Student: The target is the UBP-type domain-containing protein from Spirurina, possibly one domain of a longer chain, and the binder is an 88-residue minibinder.
Target sequence: MLATTSRFPDNHLAMHTVVPLPECPHLSEVREVPPEGVNAQAHCSECGSALEQWVCLTCYQVNCSRYIEGHAVHHQIRTRHPMVLSLSDFSVWCYQCESYVHNEILFPAKNSAHISKFGVPAMEARTVLGSPGE
Starting binder sequence: QEELPLPNKYQHFIFQIIDKKKKRVRRATVEVEGGRLQILPQAAYDENGRYLDPEEELTEEEIEKIIEIVYDLLENGKPDRRVYFFPP

In silico complex, binder last:
């Protein structure tokens, strides 16, 4: 027992962590959030699925991931709009860079989605809108 | 927590969590700001990349490991840039 750990370190969990890229050449394709905002409960505009939705940051069409019916990747192929925001965890993916991206340009869309989903501003709003006072 | 103070400045991490016992992969976003930490789990996928029921919450073990890794990253600043994830 003493030669083996009693807090058996079960190796069944592996974790990999990515810090999103701070820049991406395709940030110029990101457009203003529409007046109606991002609807975090939206369904795929092609198939109606409620599962794993991503919103295009150029035209704000909502579509499901390739693990559902693949309408988001199909939309990207058809339109060449490169960047999508997850309506689940608000990560941003660039299809052309094949990477996650976070940049201050993305904040309005993330914040709109966060407010839609949780009724409160995104955590990042405190940094962007005000200094960390006392 | 017994820990290092969380930073005031916003930071953002994406975790890929591979559970070999349950044969699933999860993605979760972790946000840190102002002494606060928030974990936003996304859906899970099986070993073939098929979408699984999103209702399953992160386990206590998964949460504890995420927090431990976040504190290590904040202290030591050496993220693993290699990623095993399922692009959308």
């Amino acid at each position: 027992m003493l030669a083996t750990t009693s807090r058996f370190p079960d190796n069944h969990l592996a974790m990999h962590t990515v810090v999103p890229l701070p820049e991406c050449p395709h940030l110029s394709e990101v457009r203003e959030v529409p007046p109606e905002g991002v609807n975090a409960q939206a369904h795929c505009s092609e198939c109606g699925s409620a599962l794993e939705q991503w919103v295009c940051l150029t035209c704000y069409q909502v579509n499901c991931s390739r693990y559902i019916e693949g309408h988001a990747v199909h939309h990207q192929i058809r339109t060449r709009h490169p960047m999508v925001l997850s309506l689940s965890d608000f990560s941003v993916w660039c299809y052309q860079c094949e990477s996650y991206v976070h940049n201050e340009i993305l904040f309005p869309a993330k914040n709109s989605a966060h407010i839609s989903k949780f009724g409160v501003p995104a955590m990042e709003a405190r940094t962007v809108l005000g200094s960390p006072g006392e | 927590q017994e820990e290092l103070p969380l930073p005031n400045k916003y930071q953002h991490f994406i975790f890929q969590i591979i559970d070999k016992k349950k044969k699933r992969v999860r993605r979760a976003t972790v946000e840190v700001e102002g002494g606060r930490l928030q974990i936003l789990p996304q859906a899970a996928y099986d070993e073939n990349g098929r979408y699984l029921d999103p209702e399953e919450e992160l386990t206590e073990e998964e949460i504890e490991k995420i927090i431990e890794i976040v504190y290590d990253l904040l202290e030591n600043g050496k993220p693993d840039r290699r990623v095993y994830f399922f692009p959308p």
Where does the binder sit?

Tutor: Its strand 1 runs beside the target strand L13 to V18, and binder residues I14, Q16 and I18 share backbone hydrogen bonds with target V18, H16 and A14. Helix 1 of the binder covers target L13 and M15. Binder R27 forms salt bridges with target E52 and D89, while the binder's C-terminal tail reaches target W54, R66, Y67 and W93. Farther round, binder loops and strands meet target F118, M123 and E124. The poses and the binding effects we discuss are all calculated, and only experiments could confirm them.

Student: Start with Y10N, in the loop just before strand 1. What happens to binding?

Tutor: It is predicted to stay about the same, so the starting design remains the incumbent. Y10 packs on target H102, M123 and E124, and N10 has no steady contact. Binder H12, however, now packs on H102 and hydrogen-bonds to it, which may offset part of the loss. Some contacts made by binder Q42, Y51 and P87 also disappear.

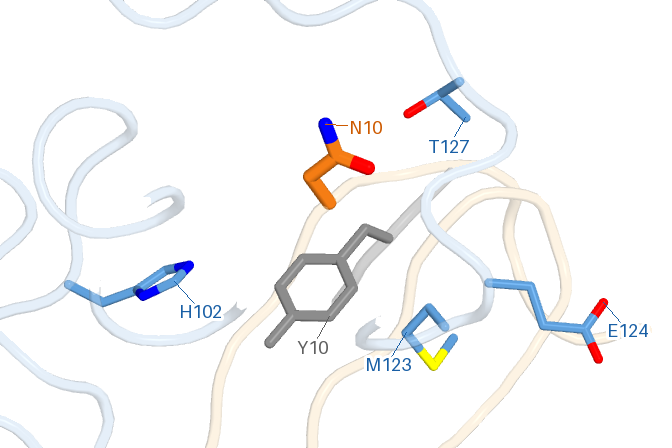
Y10N near target residues H102, M123, E124 and T127, with the old side chain in gray, the new one in orange and the target in blue. Throughout, dashed lines are the polar contacts of just the one model drawn; only those that persist from model to model count as bonds in the text.

Student: The next mutant has four edits: F15L, I18T and D19T in strand 1, and Q38L in strand 3.

Tutor: Together they are predicted to weaken binding severely, and the incumbent stays. In the incumbent, F15 packs on target M15 and T17, I18 packs on A14 and pairs with its backbone, and D19 packs on L13. Q38 only grazes H114 and M123. The mutant has no reliably placed complex, so there are no new contacts to compare. Three edits fall in the strand that lines up with the target, so disturbing that strand is a plausible cause, but no single edit can be blamed.

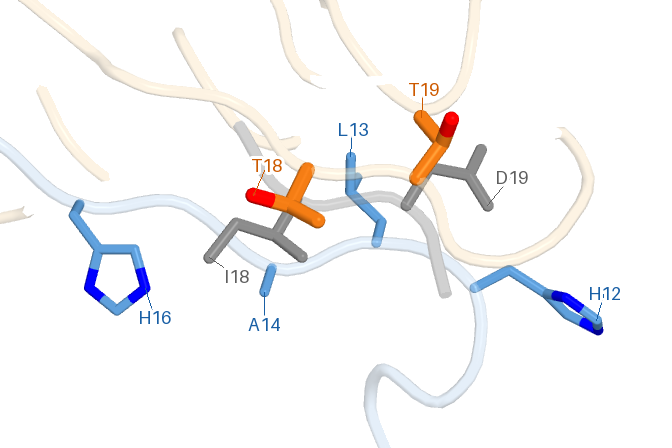
I18T and D19T near target residues H12, L13, A14 and H16.

Student: What about the last two residues, with P87L and P88S together?

Tutor: Binding is again predicted to weaken by a large margin, so this pair isn't kept. P87 packs on target R66 and W93, and its backbone hydrogen-bonds to R66 and Y67. P88 packs on W54, W93 and Y95 and pairs with R66 through the backbone. Once both prolines are replaced, the binder can't be placed with confidence. Serine offers less nonpolar surface to those aromatic residues, which may contribute, though the two edits aren't separated.

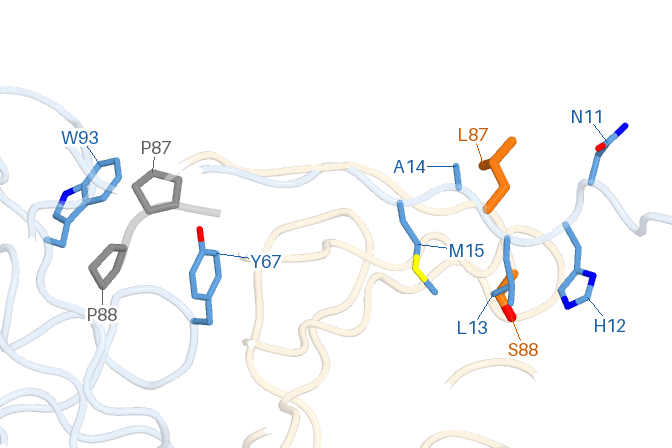
P87L and P88S laid onto the earlier design's pose, near target residues N11, H12, L13, A14, M15, Y67 and W93.

Student: Now F15Y and D19V in strand 1, K65L in helix 1 and Y84R in a loop near the C-terminus.

Tutor: This mutant is predicted to weaken binding drastically, and the incumbent is unchanged. F15 packs on target M15 and T17, D19 on L13, K65 on L13 and M15, and Y84 on H16. None of the replacements has a dependable position. Leucine and valine remove the charges at 65 and 19, while arginine adds one at 84. Any of those changes could matter, and the set doesn't show which does.

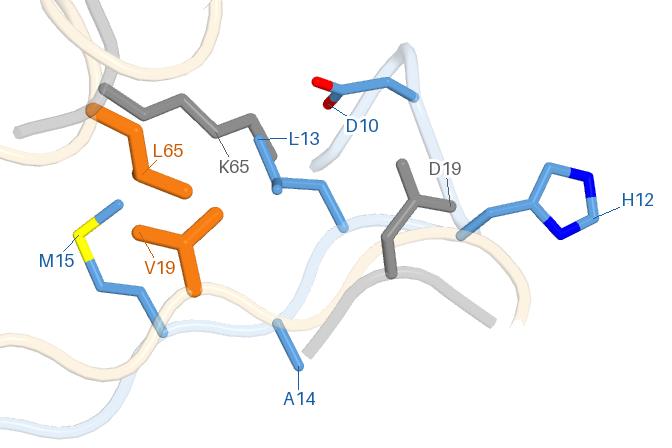
D19V and K65L near target residues D10, H12, L13, A14 and M15.

Student: Next is a single edit, K21R, in the loop after strand 1.

Tutor: K21R is predicted to strengthen binding, and it becomes the incumbent. Its own listed contact doesn't explain why: K21 packs on target H12, and so does R21. The positive charge is kept as well. Elsewhere, binder E31 gains packing on M123 and E33 gains packing on R126, while Q42 loses a hydrogen bond to E52 and its packing on S88. The benefit is clearer than its cause.

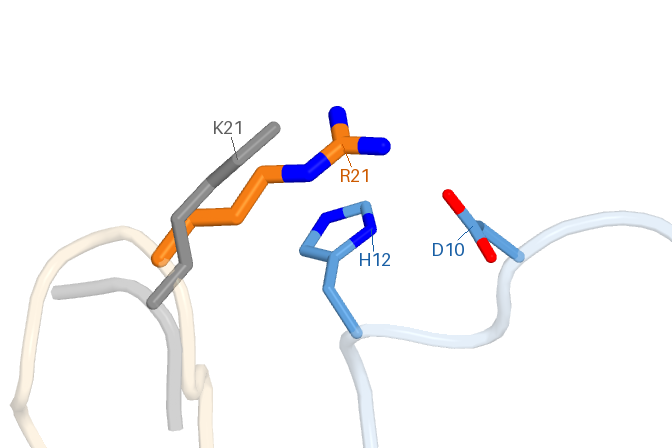
K21R near target residues D10 and H12.

Student: With R21 in place, what does L40I do?

Tutor: Binding is predicted to be essentially unchanged, so L40 stays in the incumbent. This loop residue packs on target D89, F90 and F118, and isoleucine touches the same three. The two side chains are similar in size and both nonpolar, which probably explains the small effect.

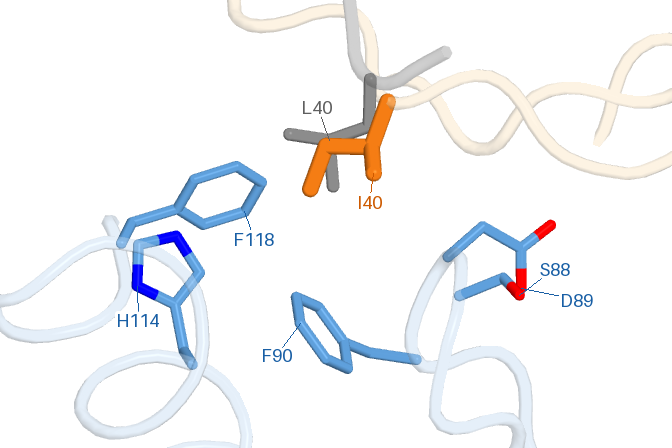
L40I near target residues S88, D89, F90, H114 and F118.

Student: And F86L, in the C-terminal loop?

Tutor: F86L is predicted to weaken binding, and the incumbent keeps F86. Both side chains pack on target Y67, and L86 even adds a backbone hydrogen bond to Y100. What leucine lacks is an aromatic ring to set against Y67, a likely reason for the loss. Contact counting alone would miss this. The mutant also loses the packing of binder I18 on A14 and a hydrogen bond from E61 to H12.

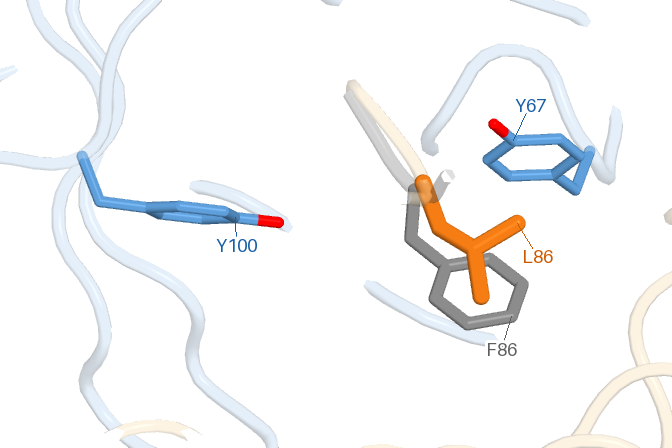
F86L near target residues Y67 and Y100.

Student: Here is another group: D19G, L40V, K65D and F85V.

Tutor: As a set, they are predicted to weaken binding very strongly, so none is carried forward. In the incumbent, D19 packs on target L13, K65 on M15, and L40 on D89, F90 and F118, while F85 has no steady contact. The mutant gives no trustworthy pose. K65D reverses a charge and D19G removes a side chain altogether, so either could hurt, but the edits can't be judged separately.

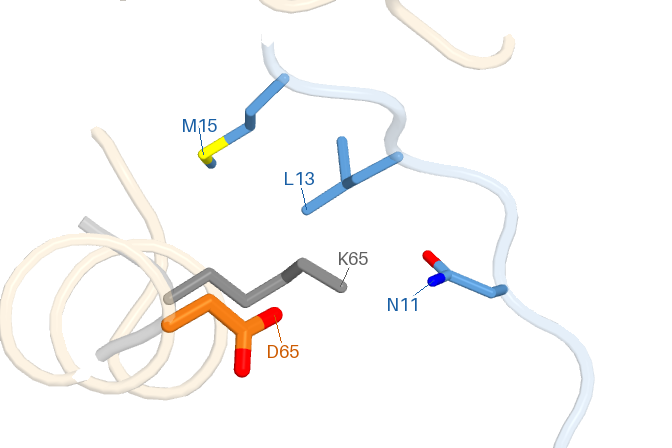
K65D laid onto the earlier design's pose, near target residues N11, L13 and M15.

Student: How does the pair I14Q and F86Y do?

Tutor: It is predicted to weaken binding greatly, and the incumbent stands. This time the complex is still placed. Q14 keeps the strand's backbone pairing with target V18 and its packing on Y100, but loses P20. Y86 still packs on Y67. Putting a polar glutamine where a nonpolar isoleucine sat is a reasonable suspect, although F86Y may contribute. Binder R27 also loses W54, and L40 loses D89.

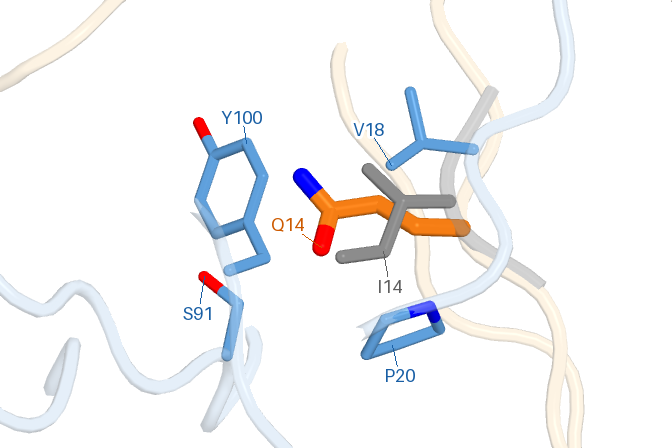
I14Q near target residues V18, P20, S91 and Y100.

Student: Then Y51K and D80R, both in loops.

Tutor: The pair is predicted to weaken binding, so it is dropped. Binder Y51 packs on target L51, E52, Y67 and I68, whereas K51 keeps only E52 and I68. Lysine has no aromatic ring, which may explain the lost contact with Y67. D80 is only marginally near T17 and V18, and R80 touches nothing steadily. The salt bridge from binder R27 to E52 also goes, and the two edits share responsibility for the result.

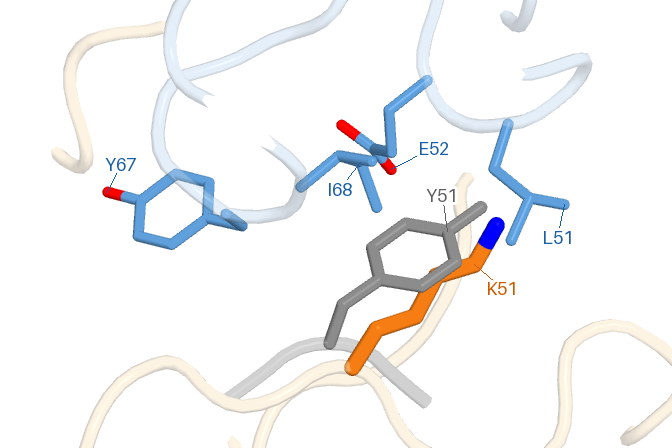
Y51K near target residues L51, E52, Y67 and I68.

Student: What of Q16F, in the middle of strand 1, made with R81N in a loop?

Tutor: Together they are predicted to strengthen binding, and this mutant becomes the incumbent. Q16 contributes a backbone pairing with target H16. F16 keeps that pairing and adds packing on H16, V18 and Y100, so its larger nonpolar surface probably helps. At 81, arginine's side-chain hydrogen bond to the backbone of V19 gives way to asparagine packing on L21. Nearby, binder D80 and R82 gain backbone hydrogen bonds to V19 and H16. P88 loses its backbone bonds to R66 and Y95. The gain belongs to the pair, since neither edit is tried alone.

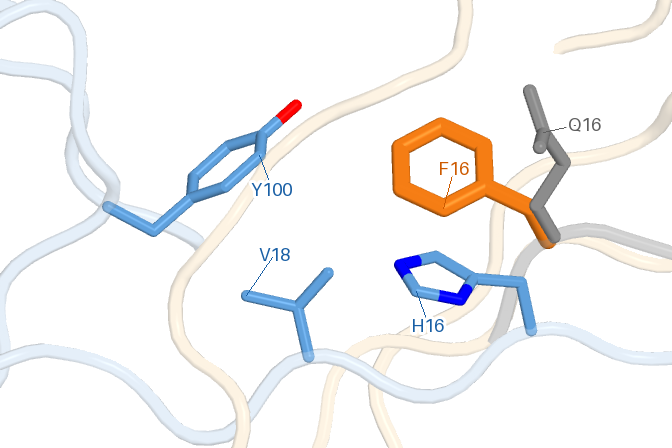
Q16F near target residues H16, V18 and Y100.

Student: Four more, then: E31Y and E33N in strand 2, Q38N in strand 3 and L73I in helix 1.

Tutor: They are predicted to weaken binding, and the incumbent is kept. E31 packs on target M123, but Y31 only skims H114 and M123. E33 packs on M123 and R126 and hydrogen-bonds to T127; N33 bonds to the backbone of M123 and packs on E124 and A125 instead. Position 38 makes only fleeting contact either way, and both L73 and I73 pack on T17. Losing the negative charge of E33 near the positive R126 may be part of the cost, but this is a joint result.

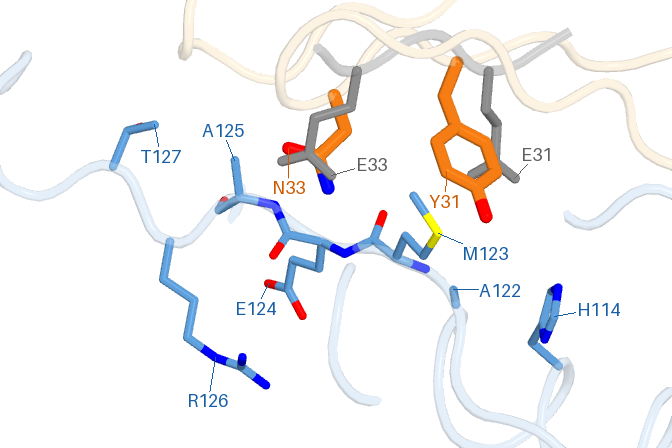
E31Y and E33N near target residues H114, A122, M123, E124, A125, R126 and T127.

Student: Does V83W, in the loop near the C-terminus, change anything?

Tutor: It is predicted to weaken binding, so V83 remains. V83 packs on target V18, W93 and Y100, while W83 barely reaches V18. Tryptophan is much bulkier than valine, and the space here may not suit it. Binder Y84 picks up W93 and P88 regains its backbone pairing with R66, but these gains don't appear to compensate.

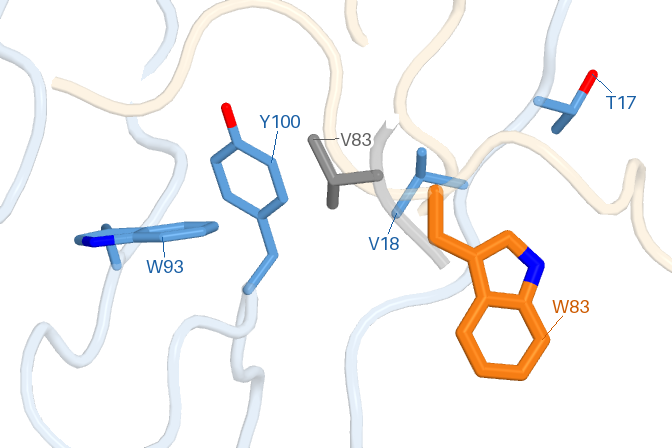
V83W near target residues T17, V18, W93 and Y100.

Student: Now Y10F, H12E, I14V and Q38L in one mutant.

Tutor: The combination is predicted to strengthen binding, and it is the new incumbent. The most visible change is at 12. H12 packs on target P20 and hydrogen-bonds to K110; E12 keeps P20, forms a salt bridge with K110 and adds a hydrogen bond to H102. An acid facing a lysine is a sensible match. F10 still packs on H102 and E124 but loses M123, V14 keeps its pairing with V18 and its packing on Y100, and L38 now packs on M123. Credit still goes to all four together.

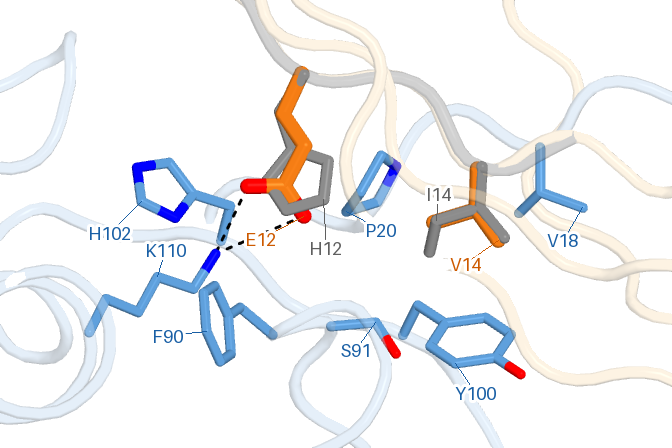
H12E and I14V near target residues V18, P20, F90, S91, Y100, H102 and K110.

Student: And R82S, in the loop beside V83?

Tutor: R82S is predicted to weaken binding, so the incumbent keeps R82. The backbone of R82 hydrogen-bonds to target H16, and S82 has no steady contact. Binder D80 also loses its backbone pairing with V19, N81 loses L21 and V83 loses W93. Binder Y84 gains V18, W93 and S99. The lost bond came from the backbone, so the contacts don't show why the side chain matters; a shift of the whole loop is one possibility.

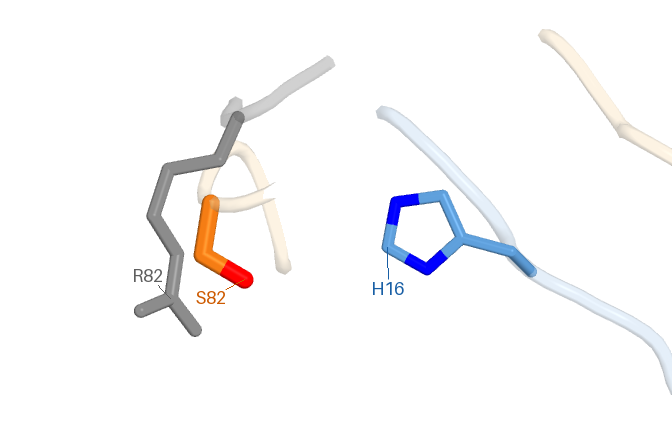
R82S near target residue H16.

Student: What about A43P, at the edge of strand 4?

Tutor: Binding is predicted to weaken, and A43 stays. A43 is only loosely near target E52 and S88, and P43 has no steady contact, so the effect probably comes through its neighbors. Proline is rigid and may disturb the local backbone. Binder P41 loses F118, Y45 loses its packing on E52, and R21 loses a salt bridge with D10. Q42 gains hydrogen bonds to S86, S88 and D89, yet the mutant still falls behind.

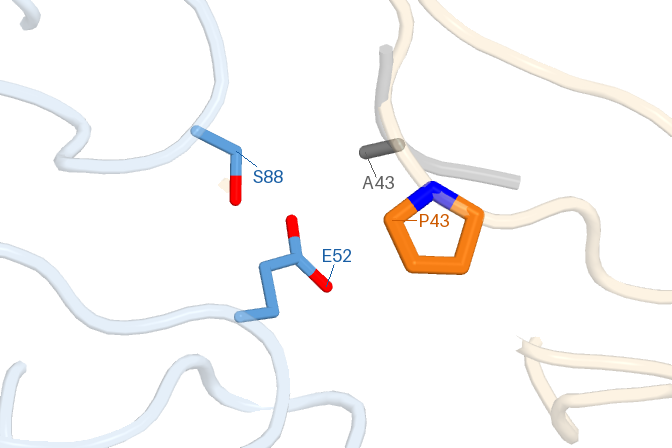
A43P near target residues E52 and S88.

Student: Which design is the best overall, and how does it compare with the start?

Tutor: It is the incumbent left standing, with K21R, Q16F, R81N, Y10F, H12E, I14V and Q38L. It is predicted to strengthen binding by a large margin over the starting design, and its modelled interface is confident.
Final binder sequence: QEELPLPNKFQEFVFFIIDKRKKRVRRATVEVEGGRLLILPQAAYDENGRYLDPEEELTEEEIEKIIEIVYDLLENGKPDNRVYFFPP

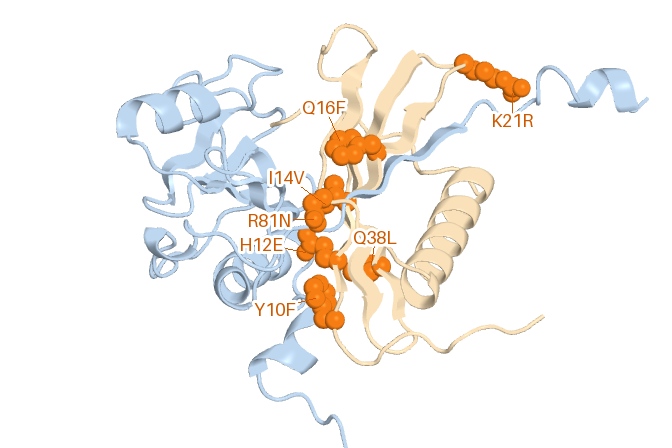
The whole final complex, with the target in pale blue, the binder in pale orange and the side chains that differ from the start as orange spheres.

Student: So what does this target want from a binder?

Tutor: The predictions favor a strand paired with target L13 to V18, carrying nonpolar side chains where it meets the target. Phenylalanine at 16 looks useful beside H16, V18 and Y100, though it arrived with R81N. Valine or isoleucine suits 14, and glutamine there is suspect. At 12, an acid fits near K110, with the caution that H12E came in a group. At 21, arginine is favored over lysine on its own evidence.

Around the C-terminal tail, the predictions favor phenylalanine over leucine at 86, against Y67, and valine over tryptophan at 83. They also favor keeping R82, A43 and the pair P87 and P88. Tyrosine at 51 seems better than lysine beside L51 and Y67, though D80R clouds that comparison.

Some positions are looser. Asparagine at 10 costs little by itself, and leucine and isoleucine are interchangeable at 40. Leucine at 38 appears in both a failed group and a successful one, so its value depends on context or is small. Changes at 15, 18, 19 and 65 appear only in groups that fail badly, so the cautious choice is to leave F15, I18, D19 and K65 alone. The same caution applies to E31 and E33 near M123 and R126.

The things to avoid are polar side chains in the nonpolar part of the strand, excess bulk at 83, and proline at 43. It also pays to be wary of judging an edit by its contacts alone: F86L keeps its main contact and still loses, while K21R gains with its own listed contact unchanged.